Nanobody design against a Microbacteriaceae cupin

Target, a cupin from Microbacteriaceae: MIDHADDFDILATGIPALVSLAPTREGRVSVGRVFDGDRLRVRTLNIPAGVTLAEHVSGVPVLIHVASGRVTMDIGGHAHELGQGALVRAAGDVVHEVHAIEDAQLVLTFHPEE

Starting nanobody, numbered sequentially along the chain: QVQLVESGGGLVQAGGSLRLSCAASGLNVDSYNLGWFRQAPGKEREFVAAIDIFLDTEYADSVKGRFTISRDNSKNTQYLQMNSLKPEDTAVYYCAAGRGYPPTDPASYKYWGQGTQVTVSS

Folding the sequences together gives this model.
Amino acid sequence: MIDHADDFDILATGIPALVSLAPTREGRVSVGRVFDGDRLRVRTLNIPAGVTLAEHVSGVPVLIHVASGRVTMDIGGHAHELGQGALVRAAGDVVHEVHAIEDAQLVLTFHPEE
Amino acid sequence: QVQLVESGGGLVQAGGSLRLSCAASGLNVDSYNLGWFRQAPGKEREFVAAIDIFLDTEYADSVKGRFTISRDNSKNTQYLQMNSLKPEDTAVYYCAAGRGYPPTDPASYKYWGQGTQVTVSS
């Protein structure tokens, strides 16, 4: 058996795989670990319809991708409706809040700088 | 009314392990950063460990590699696994919940437990 160098990973094969990392819980946000590296961390969030992840900051720069579903994001003092495929970049100190209009699966990529 | 309750403290010999738990009621931990602080007699309260809502962790240098913070949102609870304990780890340990940053600053946390004593004998 040959050890393989860590030059790539298949982190999830699709939405069902992301859901298995952050299983649905009625009325609750679920968070799953997707990847932990020195300069890249990836998480997935499962937000059932009607549930809100209250105002927070990410602490480091983050890229927020709506992999499935639909959300309203309050960021920069304005509400934005974001559907599947939406992509948002936020600095670590930007306050945001996410409300799921439909059951939503998000992928968050954290990019610590320096 | 919000309540954080620590458990799992006690007396342990140096080199031993303890697992602290902090159960929250009146608060849904999903949207809160969680942390542990400790205070020895005559000293200021100091940061031990934190885990944010995205599962990113931070540790005081004095505990890195020995302590592990975790959260179980389904049980509304956080944990501090403490291994390779030393007499200097003797303190009252407080769990905390908040939405502020940085996680090392007590001002970042709105809610606090009443504390659990950990005593490490040589």
């Amino acid at each position: 058996m040959i050890d393989h160098a860590d030059d790539f990973d298949i982190l999830a094969t699709g939405i069902p795989a992301l859901v298995s990392l952050a299983p649905t819980r009625e009325g609750r946000v679920s968070v799953g670990r997707v990847f932990d590296g020195d300069r890249l961390r990836v998480r997935t969030l499962n937000i059932p319809a009607g549930v809100t992840l209250a105002e927070h900051v990410s602490g480091v720069p983050v890229l927020i991708h709506v992999a499935s579903g639909r959300v309203t994001m309050d960021i920069g003092g304005h509400a934005h409706e974001l559907g599947q495929g939406a992509l948002v970049r936020a600095a670590g100190d930007v306050v945001h809040e996410v409300h799921a209009i439909e059951d939503a699966q998000l992928v968050l990529t954290f990019h610590p700088e320096e | 009314q919000v309540q954080l309750v620590e458990s799992g403290g006690g007396l342990v010999q140096a080199g031993g392990s303890l697992r602290l738990s902090c159960a929250a009621s009146g608060l849904n931990v999903d949207s809160y950063n969680l942390g542990w602080f400790r205070q020895a007699p005559g000293k200021e309260r100091e940061f031990v460990a934190a885990i944010d809502i995205f599962l990113d962790t931070e540790y005081a240098d004095s505990v890195k590699g020995r302590f592990t913070i975790s959260r179980d949102n389904s049980k509304n609870t956080q944990y501090l696994q403490m291994n390779s304990l030393k007499p200097e780890d003797t303190a009252v340990y407080y769990c905390a919940a908040g939405r502020g940053y940085p996680p090392t600053d007590p001002a970042s946390y709105k809610y606090w437990g009443q504390g659990t004593q950990v005593t490490v004998s040589s």

All structures and outcomes here are computed predictions, with no laboratory measurement behind them.

1. The first mutant combines D30Q in CDR1 with L55D and D56E in CDR2. The binder's Asp30 forms a salt bridge with target Arg28, Leu55 rests on target Val31 and Arg33, and Asp56 pairs with target Arg41 and Arg43. The predicted effect is negative, and no reliable pose emerges. Losing the charge at position 30 or putting a carboxylate against Val31 could each be responsible.

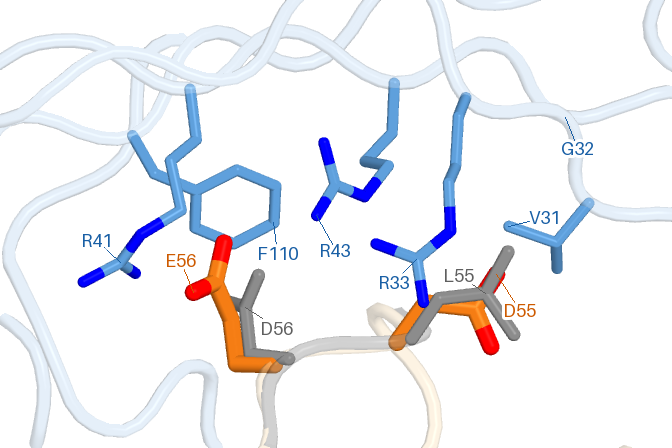
L55D and D56E overlaid on the earlier pose near target Val31, Arg33, Arg41 and Arg43, with old side chains gray, new ones orange and target residues blue. Only one of the repeated predictions is pictured each time, with dashes for its possible hydrogen bonds; only those that persist from model to model count as bonds in the text.

2. Next, S31N and F54V are applied to the starting design. Binder Ser31 hydrogen bonds to the backbone of target Ala54, while Phe54 lies against target Leu45, His56, Leu108 and Phe110. This pair comes out behind in the prediction. Its placement is uncertain, so the contacts offer no explanation, though valine would cover less of that largely hydrophobic patch.

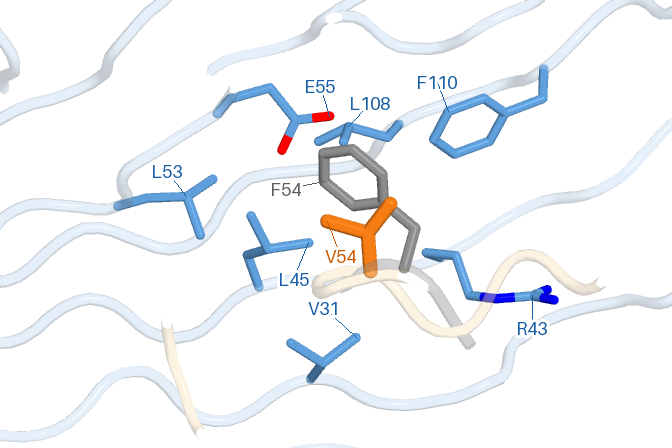
F54V among target Leu45, Leu53, Leu108 and Phe110.

3. S31N returns alongside I53M and D105S. Binder Ser31 bonds to the target's Ala54 backbone, Ile53 touches target Leu53 and His56, and Asp105 in CDR3 has no steady partner. The modelled interface improves, making this the working design. Asn31 keeps the hydrogen bond and also packs against Ala54, which may contribute. Met53 retains only His56, and binder Asp56 stops packing on target Arg41 but keeps its salt bridges.

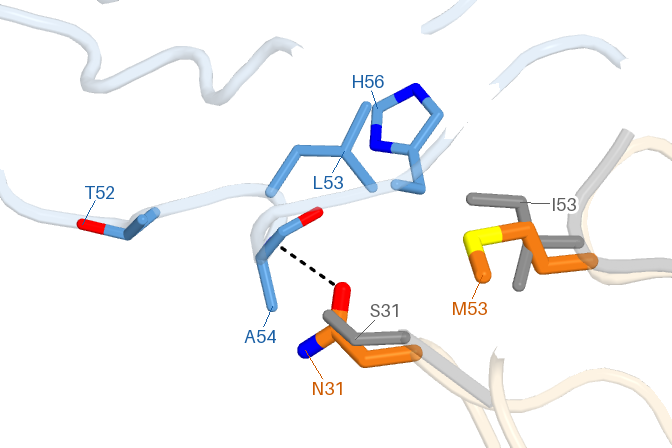
S31N and I53M beside target Leu53, Ala54 and His56.

4. This mutant pairs F54V with D56L. Binder Phe54 covers the hydrophobic patch, and Asp56 bridges to target Arg41 and Arg43 while sitting near the like-charged target Asp36. Predicted binding is about the same, and neither change is kept. Val54 loses target Leu53 and His56, whereas Leu56 packs on Arg41 and Phe110. Nonpolar contact can apparently stand in for the salt bridges, although gains and losses may be cancelling.

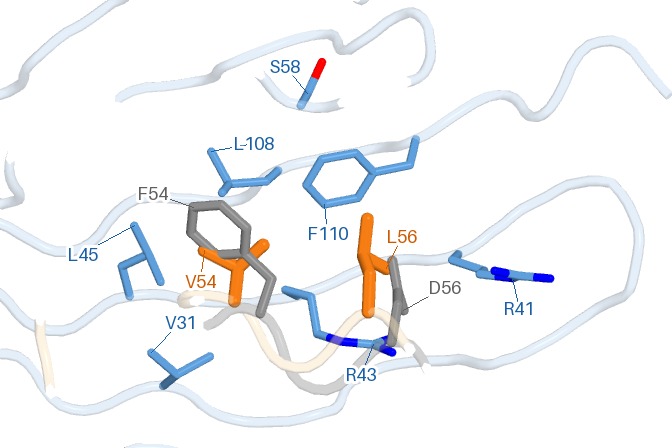
F54V and D56L with target Arg41, Arg43, Leu108 and Phe110.

5. D56L is now combined with D52S and Y101K. Binder Asp56 holds its arginine salt bridges, Asp52 has no stable contact, and Tyr101 in CDR3 packs and hydrogen bonds at target Gly59. Together the changes are predicted to boost binding, and all enter the working design. Leu56 lies on target Arg41 and Phe110, Lys101 meets target Val57, and binder Met53 reaches target Leu53. The backbone hydrogen bond of binder Leu55 shifts from target Arg33 to Arg43. Leucine plausibly suits the aromatic ring and the arginine's aliphatic stem, while removing a charge near Asp36.

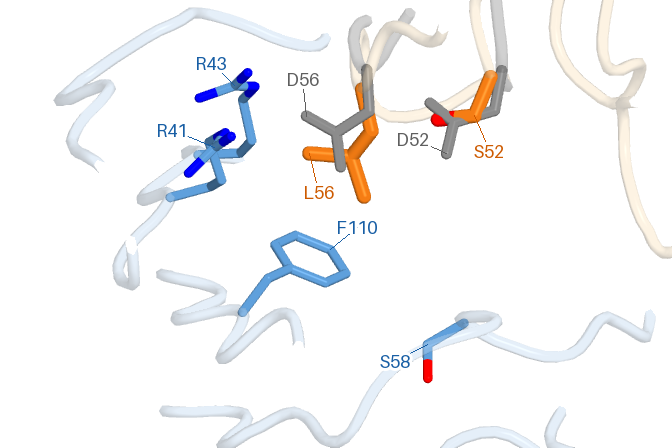
D56L and D52S near target Arg41, Arg43 and Phe110.

6. The changes here are D30E, F54R and T57F. Binder Asp30 now pairs with target Arg25 as well as Arg28, Phe54 occupies the hydrophobic patch, and Thr57 makes no steady contact. The modelled interface deteriorates sharply, leaving no trustworthy pose. Arginine at 54 is a likely culprit, since it would bring positive charge among nonpolar residues and close to target Arg43.

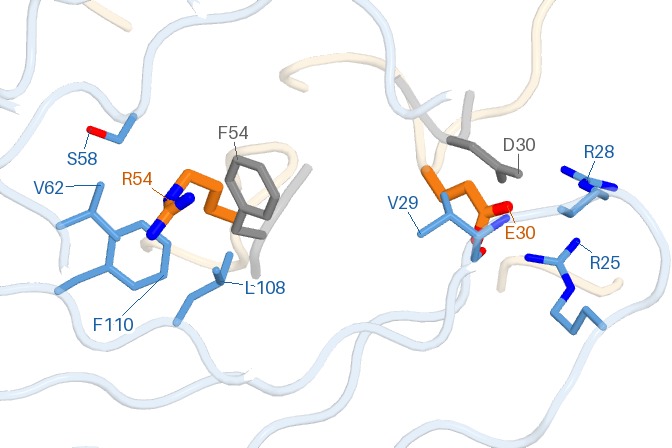
F54R and D30E superimposed on the earlier pose, with target Arg25, Arg28, Leu108 and Phe110.

7. D30E appears again, with L56T and K101Q. The outgoing binder residues engage the target's Arg25 and Arg28 (Asp30), Arg41 and Phe110 (Leu56), and Val57 (Lys101). The predicted effect is strongly negative, and the binder cannot be placed with confidence. Glutamate preserves the charge but alters its reach, and threonine offers less nonpolar surface than leucine; either might matter.

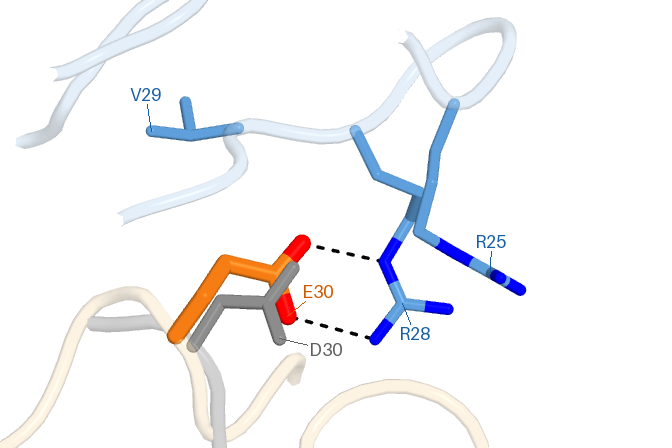
D30E beside target Arg25, Arg28 and Val29.

8. N31G and R99P alter CDR1 and CDR3. Binder Asn31 bonds to and packs on target Ala54, while Arg99 only grazes Ala54 and Glu55. The prediction is essentially unchanged, so the working design stays. Neither new residue holds a steady contact, which suggests that the hydrogen bond from position 31 is dispensable here.

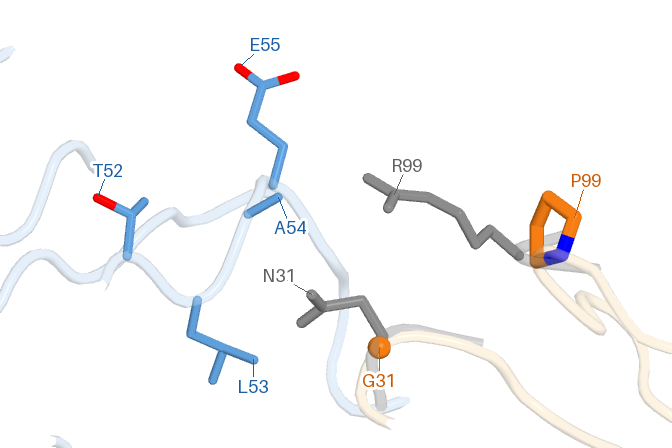
N31G and R99P near target Leu53, Ala54 and Glu55.

9. This mutant carries N31Y, L55E and L56Q. Binder Asn31 sits at target Ala54, Leu55 packs on target Val31, Arg33 and Arg43, and Leu56 on Arg41 and Phe110. It comes out far behind in the prediction, with no dependable pose. Both leucines become polar, probably sacrificing packing that the nearby arginines cannot repay through charge, and tyrosine may also crowd position 31.

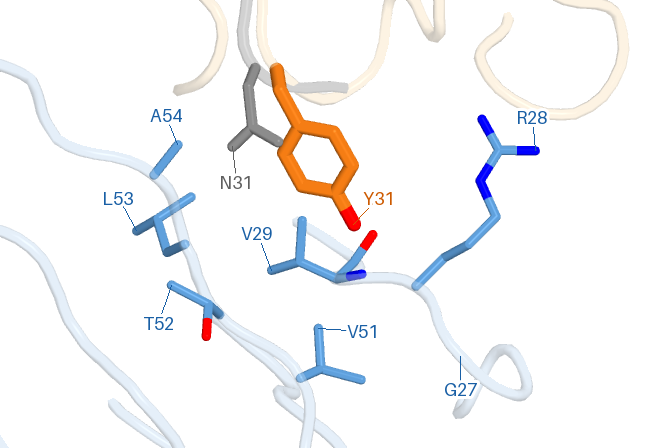
N31Y laid onto the earlier pose, beside target Thr52, Leu53 and Ala54.

10. L55N and L56R replace just the two binder leucines, which span the target surface from Val31 to Phe110. The pair is expected to hurt binding badly, and no clear binding geometry is found. With nothing else changed, this points to a need for nonpolar side chains at one or both positions. Arginine at 56 would also face the positive target Arg41 and Arg43.

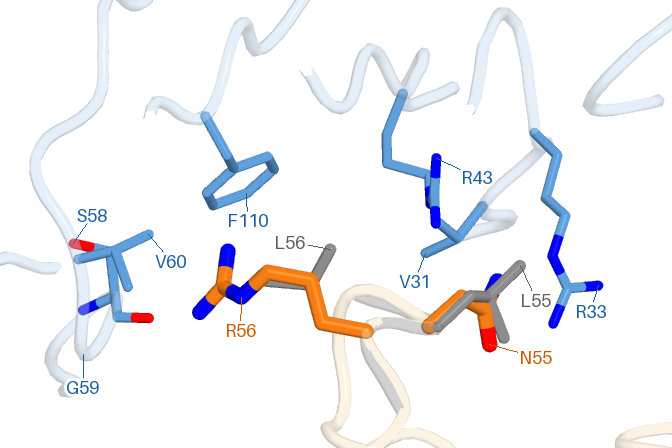
L55N and L56R overlaid on the earlier pose, with target Val31, Arg33, Arg43 and Phe110.

11. L56P and T57R change neighboring CDR2 residues. Binder Leu56 contacts target Arg41 and Phe110, and Thr57 has no regular partner. The changes are predicted to diminish binding greatly, and the pose is unresolved. Proline may distort the loop while giving up leucine's reach, and the added arginine may be repelled by the target's own.

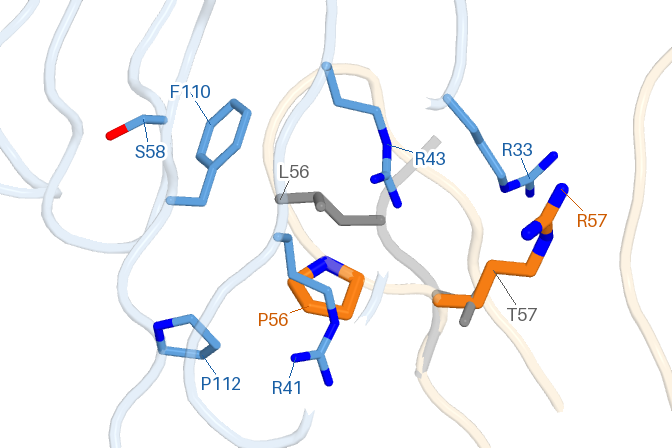
L56P and T57R placed on the earlier pose, near target Arg33, Arg41, Arg43 and Phe110.

12. F54V is tried with E58K. Binder Phe54 touches target Leu45, Leu53, His56, Leu108 and Phe110, while Glu58 has no steady contact. The mutant comes out ahead in the prediction and becomes the working design. Val54 keeps Leu108, Phe110 and the backbone hydrogen bond to target Arg43, and Lys58 finds no partner. Binder Asp30 gains packing on target Val29, and Arg99 on target Ala54. A smaller residue may let the binder settle differently, but the mixed history of F54V implies that its effect depends on the accompanying residues.

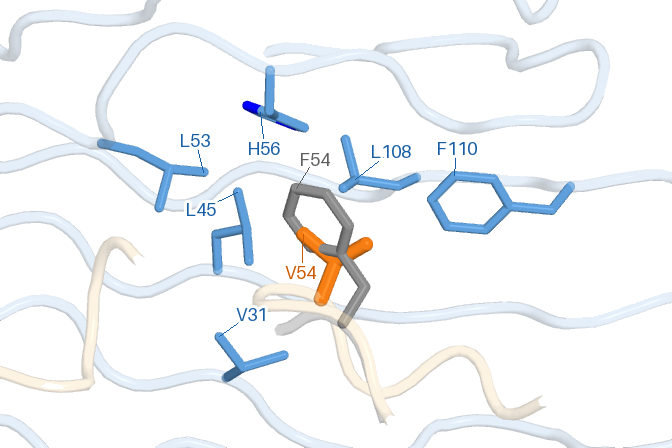
F54V among target Leu45, Leu53, His56, Leu108 and Phe110.

13. M53I, L56G and K101P are made together. Binder Met53 lies on target Leu53 and His56, Leu56 on Arg41 and Phe110, and Lys101 on Val57. The modelled interface deteriorates severely, without a credible pose. Isoleucine was accommodated in the starting design, so the missing side chain at 56 or the backbone constraint at 101 seems a likelier cause.

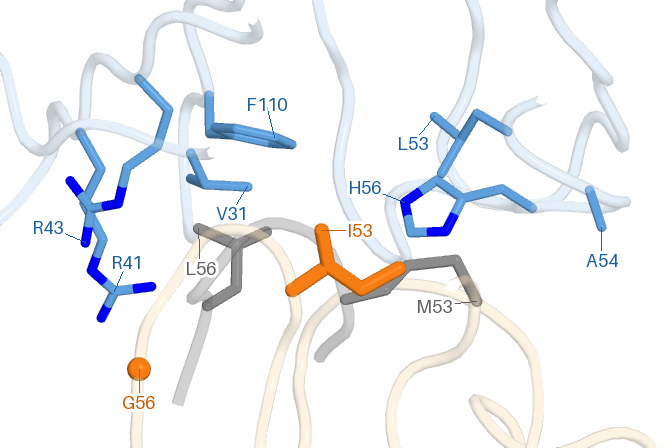
M53I and L56G with target Arg41, Leu53, His56 and Phe110.

14. The next set is D30S, N31H and L55N. Binder Asp30 pairs with target Arg25 and Arg28, Asn31 touches target Leu53 and Ala54, and Leu55 covers target Val31, Arg33 and Arg43. A large negative effect is predicted, and the binder has no well-defined position. Removing both an acidic anchor and a nonpolar contact could explain it, though their shares cannot be separated.

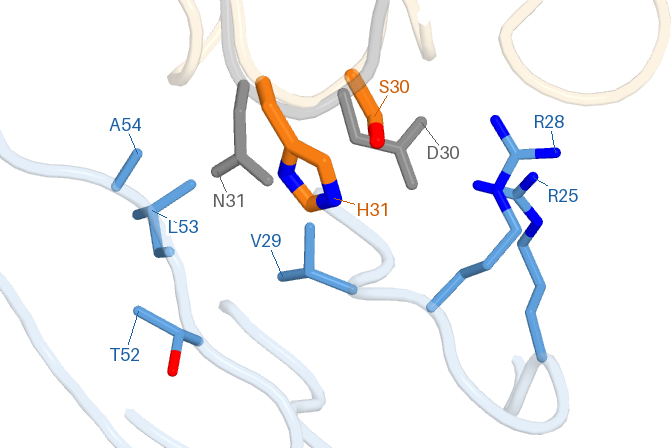
N31H and D30S superimposed on the earlier pose, near target Arg25, Arg28 and Ala54.

15. P102V and K110A change two binder CDR3 residues, neither in steady contact with the target. They are expected to help binding, and both join the working design. The new residues make no steady contact either, so the interface does not explain the gain. An indirect effect on loop shape is possible.

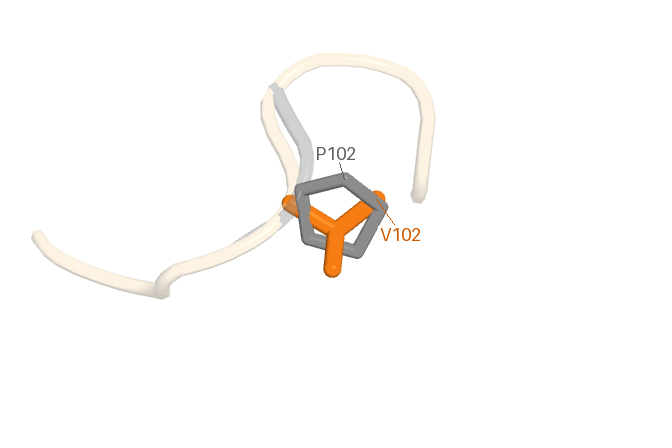
P102V, with no target residue close enough to be drawn.

16. This mutant combines I51F, V54E and K101S. Binder Ile51 brushes target Arg33, Val54 packs on target Leu108 and Phe110, and Lys101 on target Val57. Predicted binding is greatly diminished, and no convincing pose remains. Glutamate would put a charge against the hydrophobic patch, as arginine did earlier, though the bulkier Phe51 could also disturb CDR2.

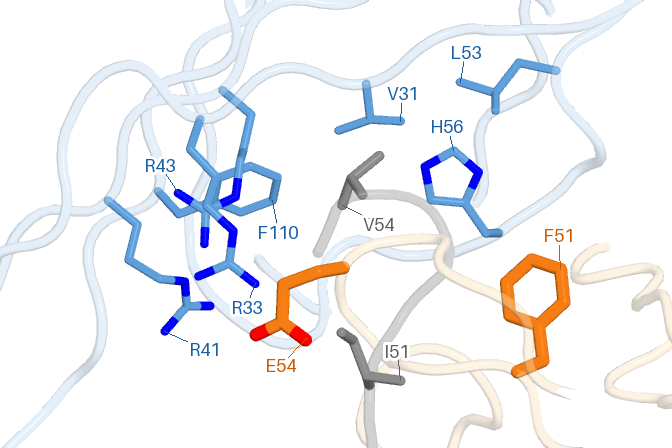
V54E and I51F near target Val31, Arg33, Arg43 and Phe110.

17. L55W and L56Y make both binder leucines aromatic. Leu55 lies on target Val31, Arg33 and Arg43, and Leu56 on Arg41 and Phe110. The result falls behind in the prediction. Trp55 packs on Val31 and Gly32 but no longer on the arginines, while Tyr56 adds target Val60. Binder Thr57 gains hydrogen bonds to Arg41, and Val54 picks up target Leu45 but loses its backbone bond to Arg43. The larger rings appear to shift the loop, so the added contacts bring no net benefit.

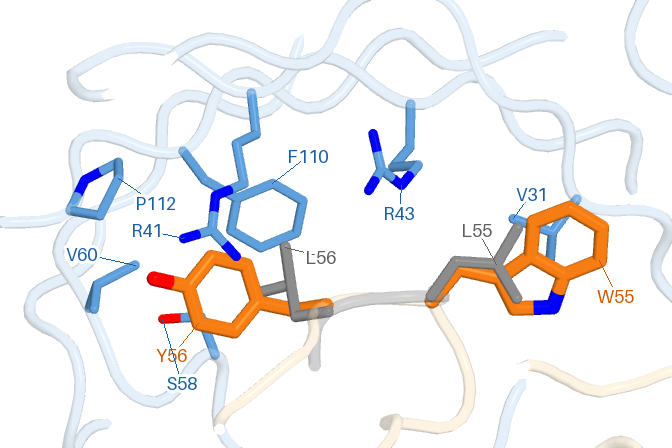
L55W and L56Y with target Val31, Arg41, Val60 and Phe110.

18. D30S is paired with V54F. Binder Asp30 bridges to target Arg25 and Arg28 and touches Val29, while Val54 rests on target Leu108 and Phe110. The predicted effect is strongly negative. Phe54 recovers target Leu45, Leu53 and His56, but Ser30 only skims Arg28 and Val29. Binder Asn31 loses target Ala54, and Met53 loses target Leu53. Since phenylalanine served in earlier working designs, the lost salt bridges are the likelier cause, though neither change is tested alone.

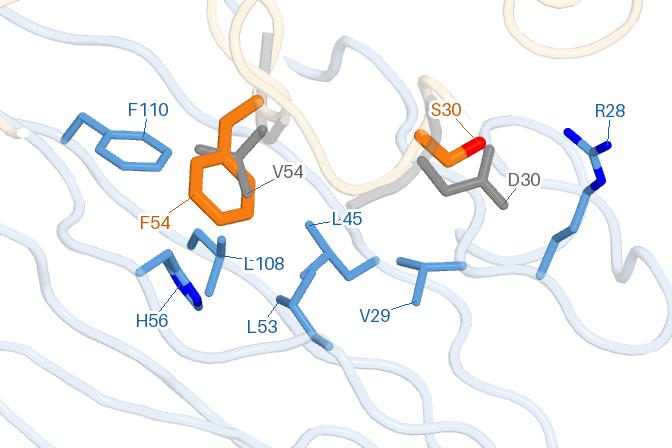
V54F and D30S with target Arg28, Val29, Leu45, Leu108 and Phe110.

The best design overall is mutant 15, carrying S31N, D52S, I53M, F54V, D56L, E58K, Y101K, P102V, D105S and K110A. It comes out far ahead of the start in the prediction, with a moderately confident interface.

Final sequence: QVQLVESGGGLVQAGGSLRLSCAASGLNVDNYNLGWFRQAPGKEREFVAAISMVLLTKYADSVKGRFTISRDNSKNTQYLQMNSLKPEDTAVYYCAAGRGKVPTSPASYAYWGQGTQVTVSS

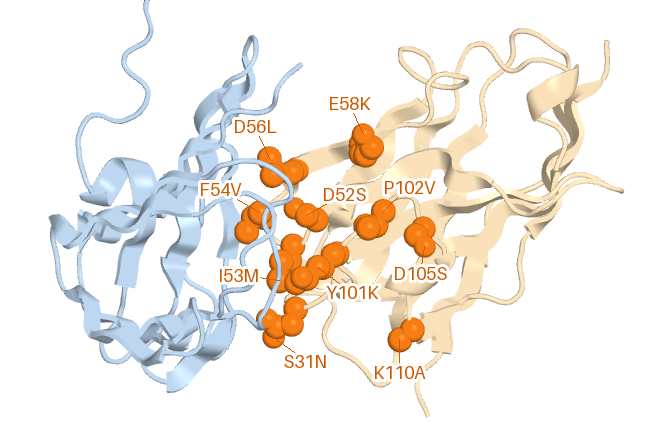
The final complex, with the target pale blue, the binder pale orange and the side chains that differ from the start as orange spheres.

For this target, the predictions favor a nonpolar CDR2 spanning binder positions 53 to 56. Met53 lies on target Leu53 and His56, Val54 on Leu108 and Phe110, Leu55 on Val31, Arg33 and Arg43, and Leu56 on Arg41 and Phe110. The backbones of 54 and 55 hydrogen bond to target Arg43. Position 54 accepts valine or phenylalanine depending on context, and leucine is favored at 55 and 56, even though the facing surface is rich in arginine.

In CDR1, the predictions favor aspartate at 30, paired with target Arg25 and Arg28; every mutant replacing it falls behind, even with glutamate. Binder Asn28 and the backbone of Asn73 also hold Arg28. Around the edge, binder Asn31 and Arg99 meet target Ala54 but appear replaceable, Lys101 packs on target Val57, and framework Lys64 pairs with target Glu114.

The predictions argue against charge at 54, polar residues in place of the leucines at 55 and 56, glycine or proline at 56, and enlarging both leucines to aromatics. Because every mutant combines changes, these preferences rest on recurring patterns and remain uncertain for any single substitution.